A nanobody against the bacterial phosphocarrier protein HPr, round by round

The target is phosphocarrier protein HPr from Bacteria; its residues, like the binder's, are numbered sequentially along the chain shown.

Target sequence: MKIVTGIVKANNGLTARLSTQIVAEANRFKSKCTIKVMDEEADLKSIMNVMALVVPTGNKFSIIIEGDDEEKAELAFNKLLPEIDLQ

Starting nanobody: EVQLVESGGGLVQPGGSLRLSCAASDYTFSTSVMGWYRQAPGKGREFVAAIKRNGITIYADSVKGRFTISRDNSKNTVYLQMNSLRAEDTAVYYCAAVPRGSLIEDYWGQGTQVTVSS

Predicted complex (target, then binder):
């Protein structure tokens, strides 16, 4: 199990465009990817589940990764998140 | 209990248009997100479009500019206007919904066939 943490720094929170990017990254890996924000969880491979989340600017989030390729997925998210202001 | 019912599929010529509808069987069923997926023969299920209660939309790149998703929150209904249809749009189109208050449970319709004959 790997855990990647971040804070939403993007001006409008987790927008539809940012959601598309992070979901696309998650779908590159076979590992289960779950995003957690406060008391809510969503399947990070489902664009509709991620769209249902409310992730205001300034909130912390966690990406929980479990699977055979979890190390590769962790590296990919650590590279992606700063590029899209989700660190 | 709650059912998503798709309608509006059919056979159309390339360049034609179709409008798909999907309604929840219980009008008190409230969703945060509704959307459409499609599955062509021998392929995996592909995301098409989704819309939030507040009207924010996401489209797959392959349909952007040709398809328009909309919703009527008072009827728990989502629509997909499909214009400039191509042979590669041929698929079974599935309605999907995320209920309000639940982010881990997706509801799915049984699908409606769209066929674009070349």
């Amino acid at each position: 199990m790997k855990i990647v943490t971040g804070i939403v720094k993007a001006n409008n929170g987790l927008t539809a465009r940012l959601s598309t990017q992070i979901v696309a990254e998650a779908n590159r890996f076979k590992s289960k990817c779950t995003i957690k924000v406060m008391d809510e969880e969503a399947d990070l491979k489902s664009i509709m589940n991620v769209m249902a989340l409310v992730v205001p600017t300034g909130n912390k989030f966690s990406i929980i990764i479990e699977g055979d390729d979890e190390e590769k997925a962790e590296l990919a998210f650590n590279k992606l998140l700063p590029e899209i202001d989700l660190q | 209990e709650v059912q998503l019912v798709e309608s509006g599929g059919g056979l159309v010529q390339p360049g034609g248009s179709l409008r798909l509808s999907c309604a929840a069987s219980d009008y008190t069923f409230s969703t945060s997100v509704m959307g459409w997926y499609r599955q062509a023969p021998g392929k995996g299920r592909e995301f098409v479009a989704a819309i939030k209660r507040n009207g924010i939309t996401i489209y797959a790149d392959s349909v952007k500019g040709r398809f328009t998703i909309s919703r009527d929150n008072s009827k728990n209904t989502v629509y997909l206007q499909m214009n400039s249809l191509r042979a590669e749009d041929t698929a079974v189109y599935y309605c999907a919904a995320v209920p309000r208050g639940s982010l881990i449970e997706d509801y799915w319709g049984q699908g409606t066939q769209v066929t674009v004959s070349s």

Every effect on binding described here, and every structure, comes from computation; none has been measured.

The first round makes three substitutions in the starting design: Met34 to Ile and Gly35 to Arg in CDR1, and Lys52 to Arg in CDR2. Met34 and Gly35 only graze the target's Met48, while the Lys52 side chain packs against the target's Met51 and hydrogen-bonds to its backbone. The trio is predicted to destabilize the complex severely, so the starting design remains the incumbent. No reliable pose emerges, so the new contacts are unknown. Arginine puts bulk and charge where glycine had no side chain, a possible cause, but the three effects cannot be separated.

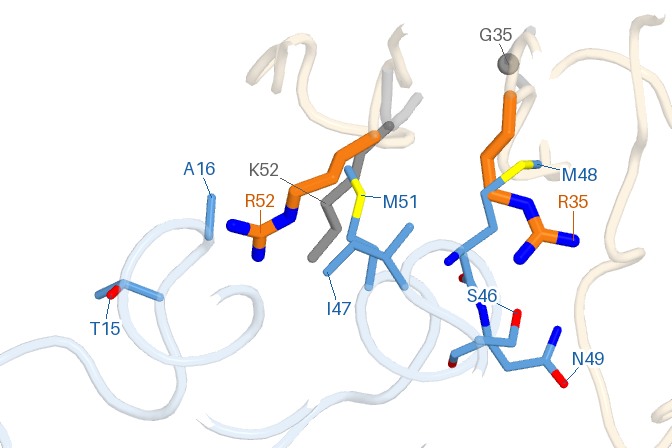
Gly35 to Arg and Lys52 to Arg, laid onto the earlier design's pose, with old side chains in gray, new ones in orange and target residues including Met48 and Met51 in blue. These views use one predicted model apiece and draw its polar contacts as dashes; the text follows the consensus of the predictions, so the two can differ.

The next round changes Val33 to Leu, alone, in CDR1. Val33 packs on the target's Met48, Met51 and Ala52. The substitution is expected to reduce affinity, and the incumbent stays. The model gives no trustworthy placement for Leu33. Leucine is just as apolar but larger, so the likeliest problem is room.

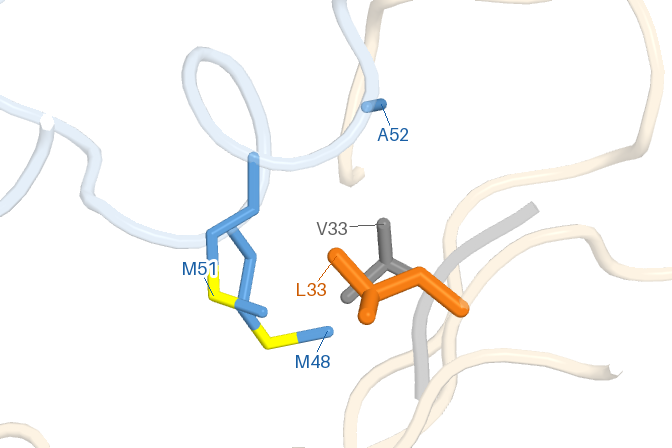
Val33 to Leu, beside the target's Met48, Met51 and Ala52.

Round three turns to CDR2, with Ile56 to Glu and Ile58 to Val. Ile56 lightly touches the target's Ala16 and Met51; Ile58 packs on Ala16, Ile47 and Met51. Predicted affinity increases, and the pair becomes the new incumbent. The Glu56 side chain now hydrogen-bonds to the backbone of Ala16 and packs on that residue, while Val58 keeps Ala16 and Met51 but gives up Ile47. The new polar contact probably outweighs the lost apolar one, though the two substitutions were not tested apart.

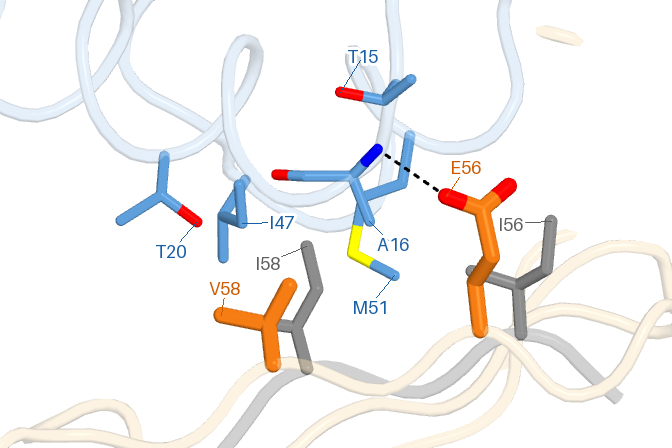
Ile58 to Val and Ile56 to Glu, near the target's Ala16, Ile47 and Met51.

Round four combines Thr28 to Ser in CDR1, Thr57 to Gln in CDR2 and Asp106 to Met in CDR3. Thr28 has no steady contact, Thr57 brushes the target's Ala16, and Asp106 hydrogen-bonds to the target's Asn49. This set scores above the incumbent and replaces it. Ser28 and Gln57 behave as their predecessors did. Met106 loses the hydrogen bond and lightly meets Ser46, Met48 and Asn49, while the binder's Val98 now packs on Asn49 too. An uncharged, apolar side chain may suit the neighborhood of Met48 better, but credit stays shared.

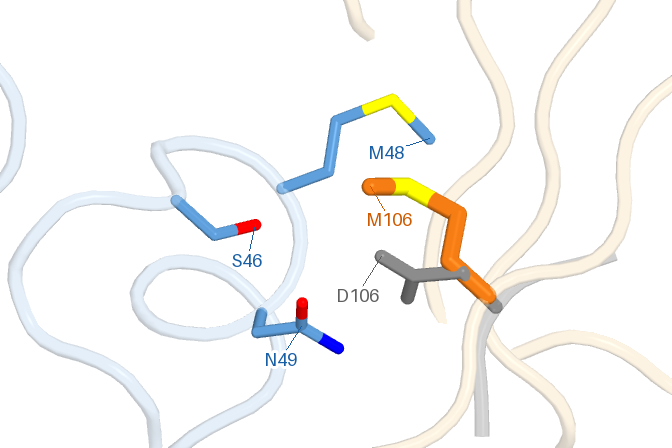
Asp106 to Met, with the target's Ser46, Met48 and Asn49.

In round five, Val33 becomes Gly in CDR1 and Ala96 becomes Gly in CDR3. Val33 still packs on the target's Met48, Met51 and Ala52, and Ala96 on Met48. The double substitution is computed to be highly unfavorable, so the incumbent holds. The modelled pose is too uncertain to read contacts from. Both changes strip away apolar side chains that faced the target, which plausibly explains the loss, in unknown proportions.

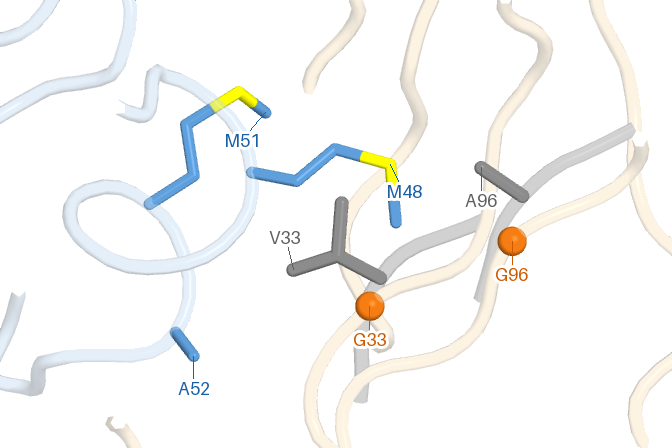
Val33 to Gly and Ala96 to Gly, facing the target's Met48, Met51 and Ala52.

Round six tests Gly35 to Ile by itself. Gly35, in CDR1, makes only slight contact with the target's Met48. Predicted affinity falls sharply, and the incumbent is kept. Again no dependable pose is available. The old contact was too small to account for such a drop; crowding by a bulky side chain where there was none is the more likely reason.

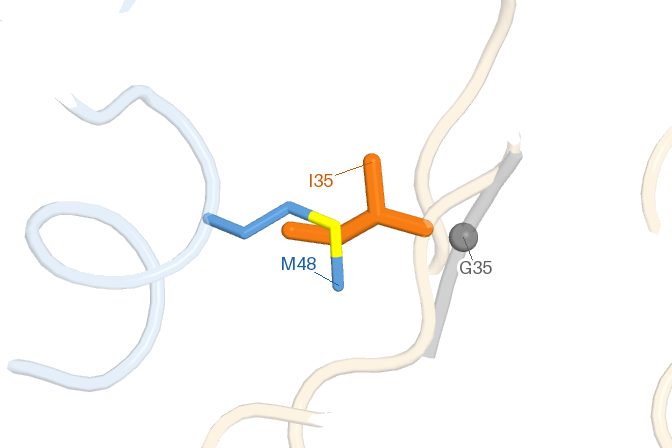
Gly35 to Ile, laid onto the earlier design's pose, by the target's Met48.

Round seven pairs Ile51 to Ser in CDR2 with Val98 to Ile in CDR3. Ile51 touches the target's Met51 lightly; Val98 packs on Met48 and Asn49. The result is computed to be neutral, and the incumbent is retained. Ser51 still grazes Met51, Ile98 adds Ala52 to its contacts, and the binder's Glu56 also reaches the target's Thr15. Perhaps the larger apolar surface at 98 offsets the polar serine at 51, but these data cannot show it.

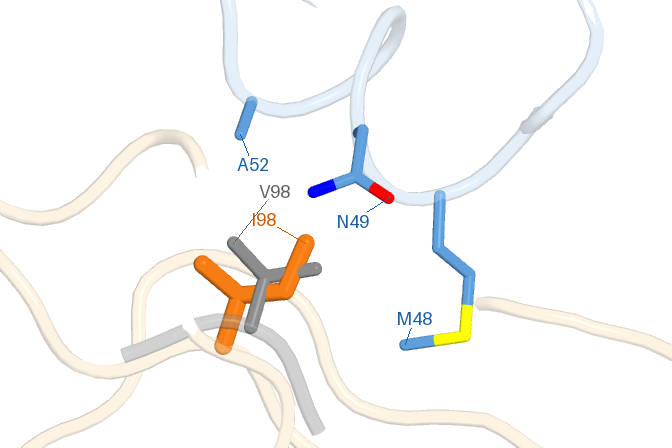
Val98 to Ile, with the target's Met48, Asn49 and Ala52.

Round eight changes Leu103 to Pro in CDR3. Leu103 packs on the target's Glu40, Ala52 and Leu53, and its backbone hydrogen-bonds to Asn49. The substitution is predicted to stabilize the complex and is carried forward as the incumbent. Pro103 preserves all of those contacts, and the neighboring Ile104 now packs on the target's Glu41. Since so little changes at the interface, the gain may come from proline's stiffer backbone holding the loop in place.

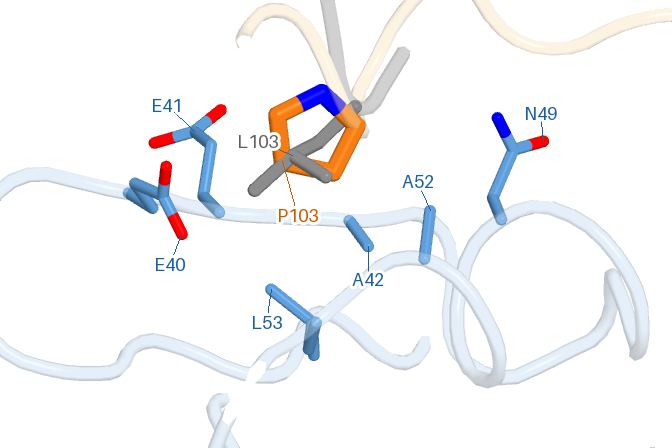
Leu103 to Pro, among the target's Glu40, Asn49, Ala52 and Leu53.

Round nine brings Gly35 to Ala in CDR1, Ile51 to Leu in CDR2 and Gly101 to Ile in CDR3. All three old residues make light contacts: Gly35 with the target's Met48, Ile51 with Met51, and Gly101 with Glu40. Together they are expected to reduce affinity greatly, leaving the incumbent in place. The model offers no usable pose. Two glycines gain side chains here, so crowding is a reasonable suspicion, but the damage cannot be assigned to either.

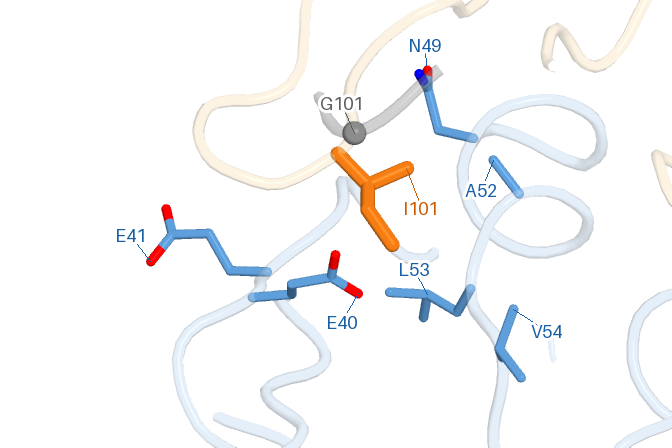
Gly101 to Ile, laid onto the earlier design's pose, near the target's Glu40, Glu41 and Leu53.

Round ten replaces Val33 with Tyr in CDR1. Val33 packs, as before, on the target's Met48, Met51 and Ala52. The variant scores far below the incumbent, which stays. Where Tyr33 would settle is not predicted with confidence. An aromatic ring with a polar hydroxyl is much larger than valine, and probably too large for this spot.

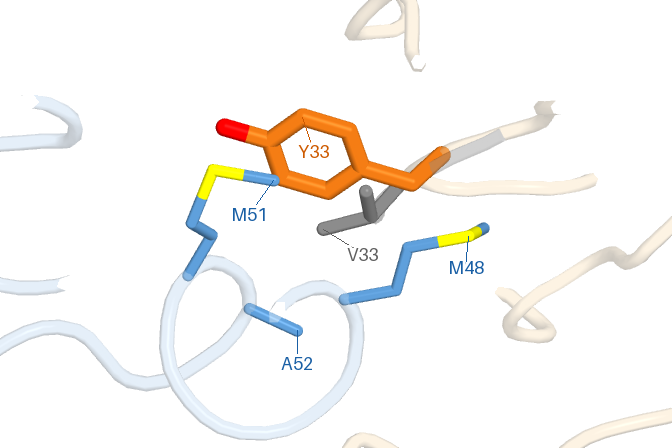
Val33 to Tyr, against the target's Met48, Met51 and Ala52.

Round eleven joins Ser32 to Asp in CDR1 with Ala50 to Pro in CDR2. Ser32 skims the target's Ala52, and Ala50 packs on Met48 and Met51. The pair is computed to be unfavorable, and the incumbent survives. Asp32 still only skims Ala52. Pro50 keeps its partners and adds Ile47, but the binder's Val58 loses its packing on Met51. That lost apolar contact may contribute, though neither substitution can be blamed alone.

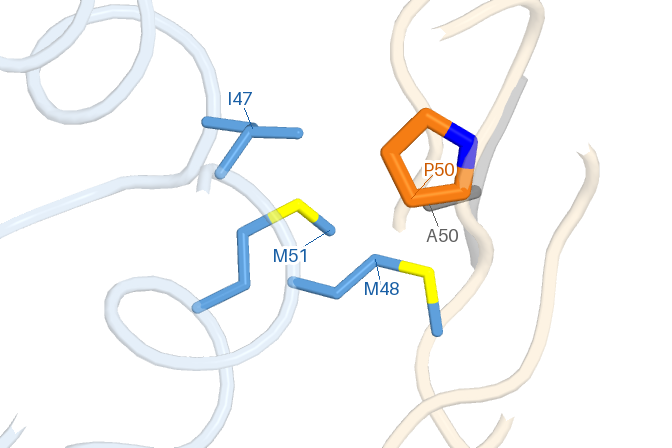
Ala50 to Pro, with the target's Ile47, Met48 and Met51.

Round twelve alters three CDR1 neighbors: Ser32 to Glu, Val33 to Leu and Gly35 to Glu. Ser32 and Gly35 lightly touch the target's Ala52 and Met48 respectively, while Val33 packs on Met48, Met51 and Ala52. The complex is predicted to be strongly destabilized, so nothing carries forward. No pose can be trusted. Val33 to Leu alone cost less in its own round, so the two added acids, charged and larger than what they replace, may deepen the loss.

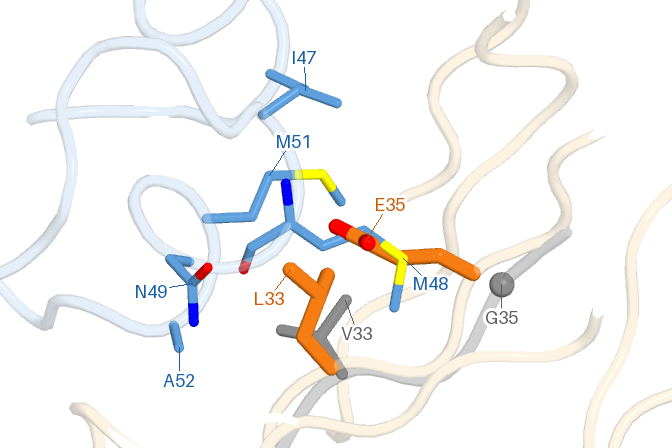
Val33 to Leu and Gly35 to Glu, laid onto the earlier design's pose, near the target's Met48, Met51 and Ala52.

Round thirteen substitutes Ala96 with Glu in CDR3. Ala96 packs on the target's Met48. Predicted affinity decreases, and the incumbent remains. Glu96 still packs on Met48, but the binder's Met106 no longer does. A charged side chain is probably a poor companion for apolar Met48.

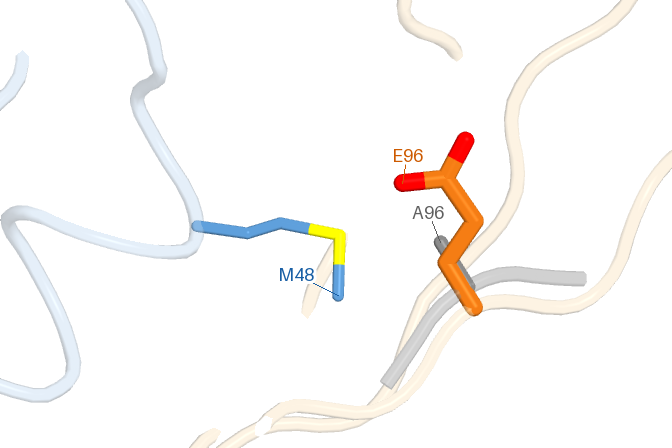
Ala96 to Glu, beside the target's Met48.

Round fourteen sets Lys52 to Gln and Val58 to Glu in CDR2, plus Gly101 to Pro in CDR3. In the incumbent, Lys52 packs on the target's Met51, Val58 on Ala16 and Met51, and Gly101 grazes Glu40. The combination scores below the incumbent and is dropped. Gln52 keeps Met51 and hydrogen-bonds to its backbone; Glu58 keeps its packing and hydrogen-bonds to Thr20 and the backbone of Arg17. Pro101 has no steady contact. Elsewhere, Ile104 gains Asn49, but Val98 loses it, and Pro103 loses both Glu40 and its backbone hydrogen bond to Asn49. The new polar contacts apparently do not repay the CDR3 losses.

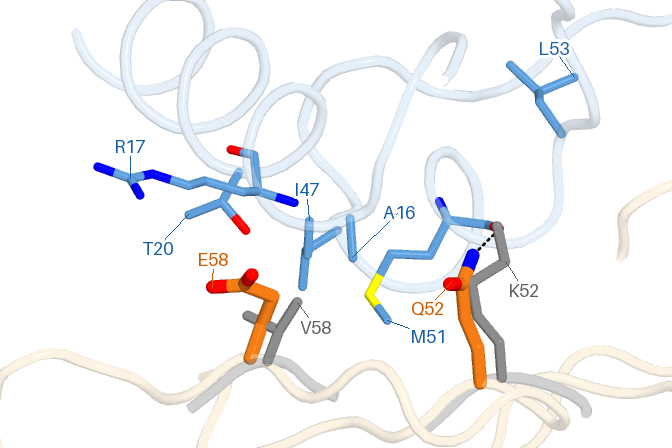
Val58 to Glu and Lys52 to Gln, with the target's Ala16, Arg17, Thr20 and Met51.

Round fifteen takes Gln57 to Thr in CDR2, and Ser102 to His and Ile104 to Ser in CDR3. Gln57 brushes the target's Ala16, Ser102 has no steady contact, and Ile104 packs on Glu41. The trio is expected to enhance affinity and becomes the incumbent. Thr57 and His102 match their predecessors' contacts; Ser104 lightly touches Glu41 and Asn49. Small, polar serine may sit more comfortably beside those polar residues, but the contacts do not really explain the gain.

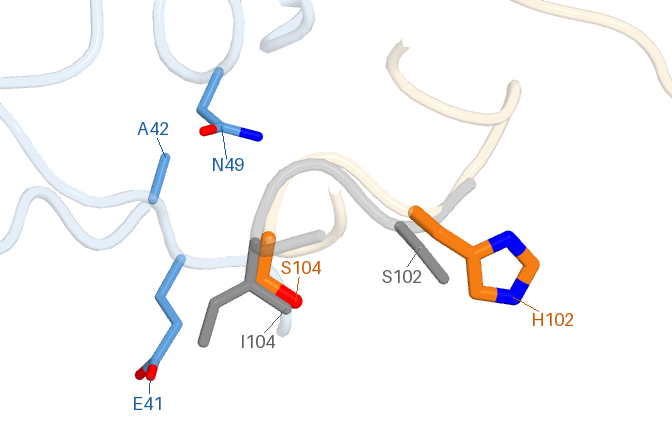
Ile104 to Ser and Ser102 to His, near the target's Glu41 and Asn49.

Round sixteen tries Gly35 to Pro in CDR1, Glu56 to Arg in CDR2 and Ala96 to Glu in CDR3. Gly35 grazes the target's Met48, Ala96 packs on it, and the Glu56 side chain hydrogen-bonds to the backbone of Ala16 while packing on that residue. The set is computed to be highly unfavorable, and the incumbent stands. No pose is reliable enough to describe. Reversing the charge at 56 may forfeit its hydrogen bond, but the shares of blame are unknown.

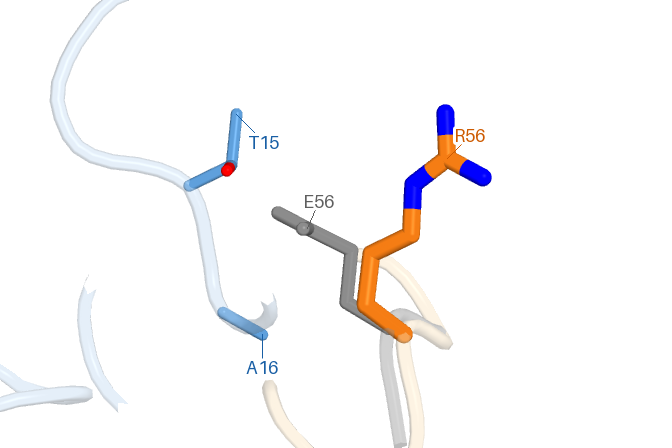
Glu56 to Arg, laid onto the earlier design's pose, by the target's Thr15 and Ala16.

The best design overall is therefore the one from round fifteen, with a predicted affinity far above the starting nanobody's. It carries Ser28, Glu56, Val58, His102, Pro103, Ser104 and Met106; position 57 is back to its original threonine.

Final nanobody: EVQLVESGGGLVQPGGSLRLSCAASDYSFSTSVMGWYRQAPGKGREFVAAIKRNGETVYADSVKGRFTISRDNSKNTVYLQMNSLRAEDTAVYYCAAVPRGHPSEMYWGQGTQVTVSS

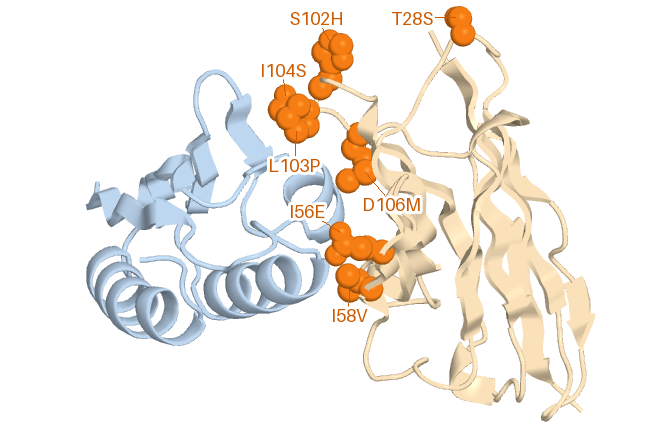
The whole final complex, with the target in pale blue, the binder in pale orange and the side chains that differ from the start as orange spheres.

The predictions favor a binder that covers the target's apolar patch of Ile47, Met48, Met51 and Ala52 with closely fitted, mostly apolar side chains. Val33 is central: leucine and tyrosine each fail alone in the computation, and glycine fails alongside another change, so keep valine's size. Keep Gly35 bare; isoleucine alone is costly, and every other replacement fell in a losing combination. Ala96 should stay small and uncharged, since glutamate alone is unfavorable. Tyr37 and Phe47, never varied, add framework contacts to Met48 and Ile47.

Around the target's Ala16, glutamate at 56 and valine at 58 are favored as a pair. Lys52 packs on Met51, and its replacements appeared only in losing groups. In CDR3, Pro103 has the clearest support, keeping contact with Glu40, Ala52 and Leu53 and a backbone hydrogen bond to Asn49. Met106 and Ser104 came with winning sets, so their own worth is less certain, and Val98 gains nothing evident from becoming isoleucine. Above all, avoid bulk at 33 and 35 and charge at 96, and do not count on extra hydrogen bonds if they disturb the CDR3 contacts.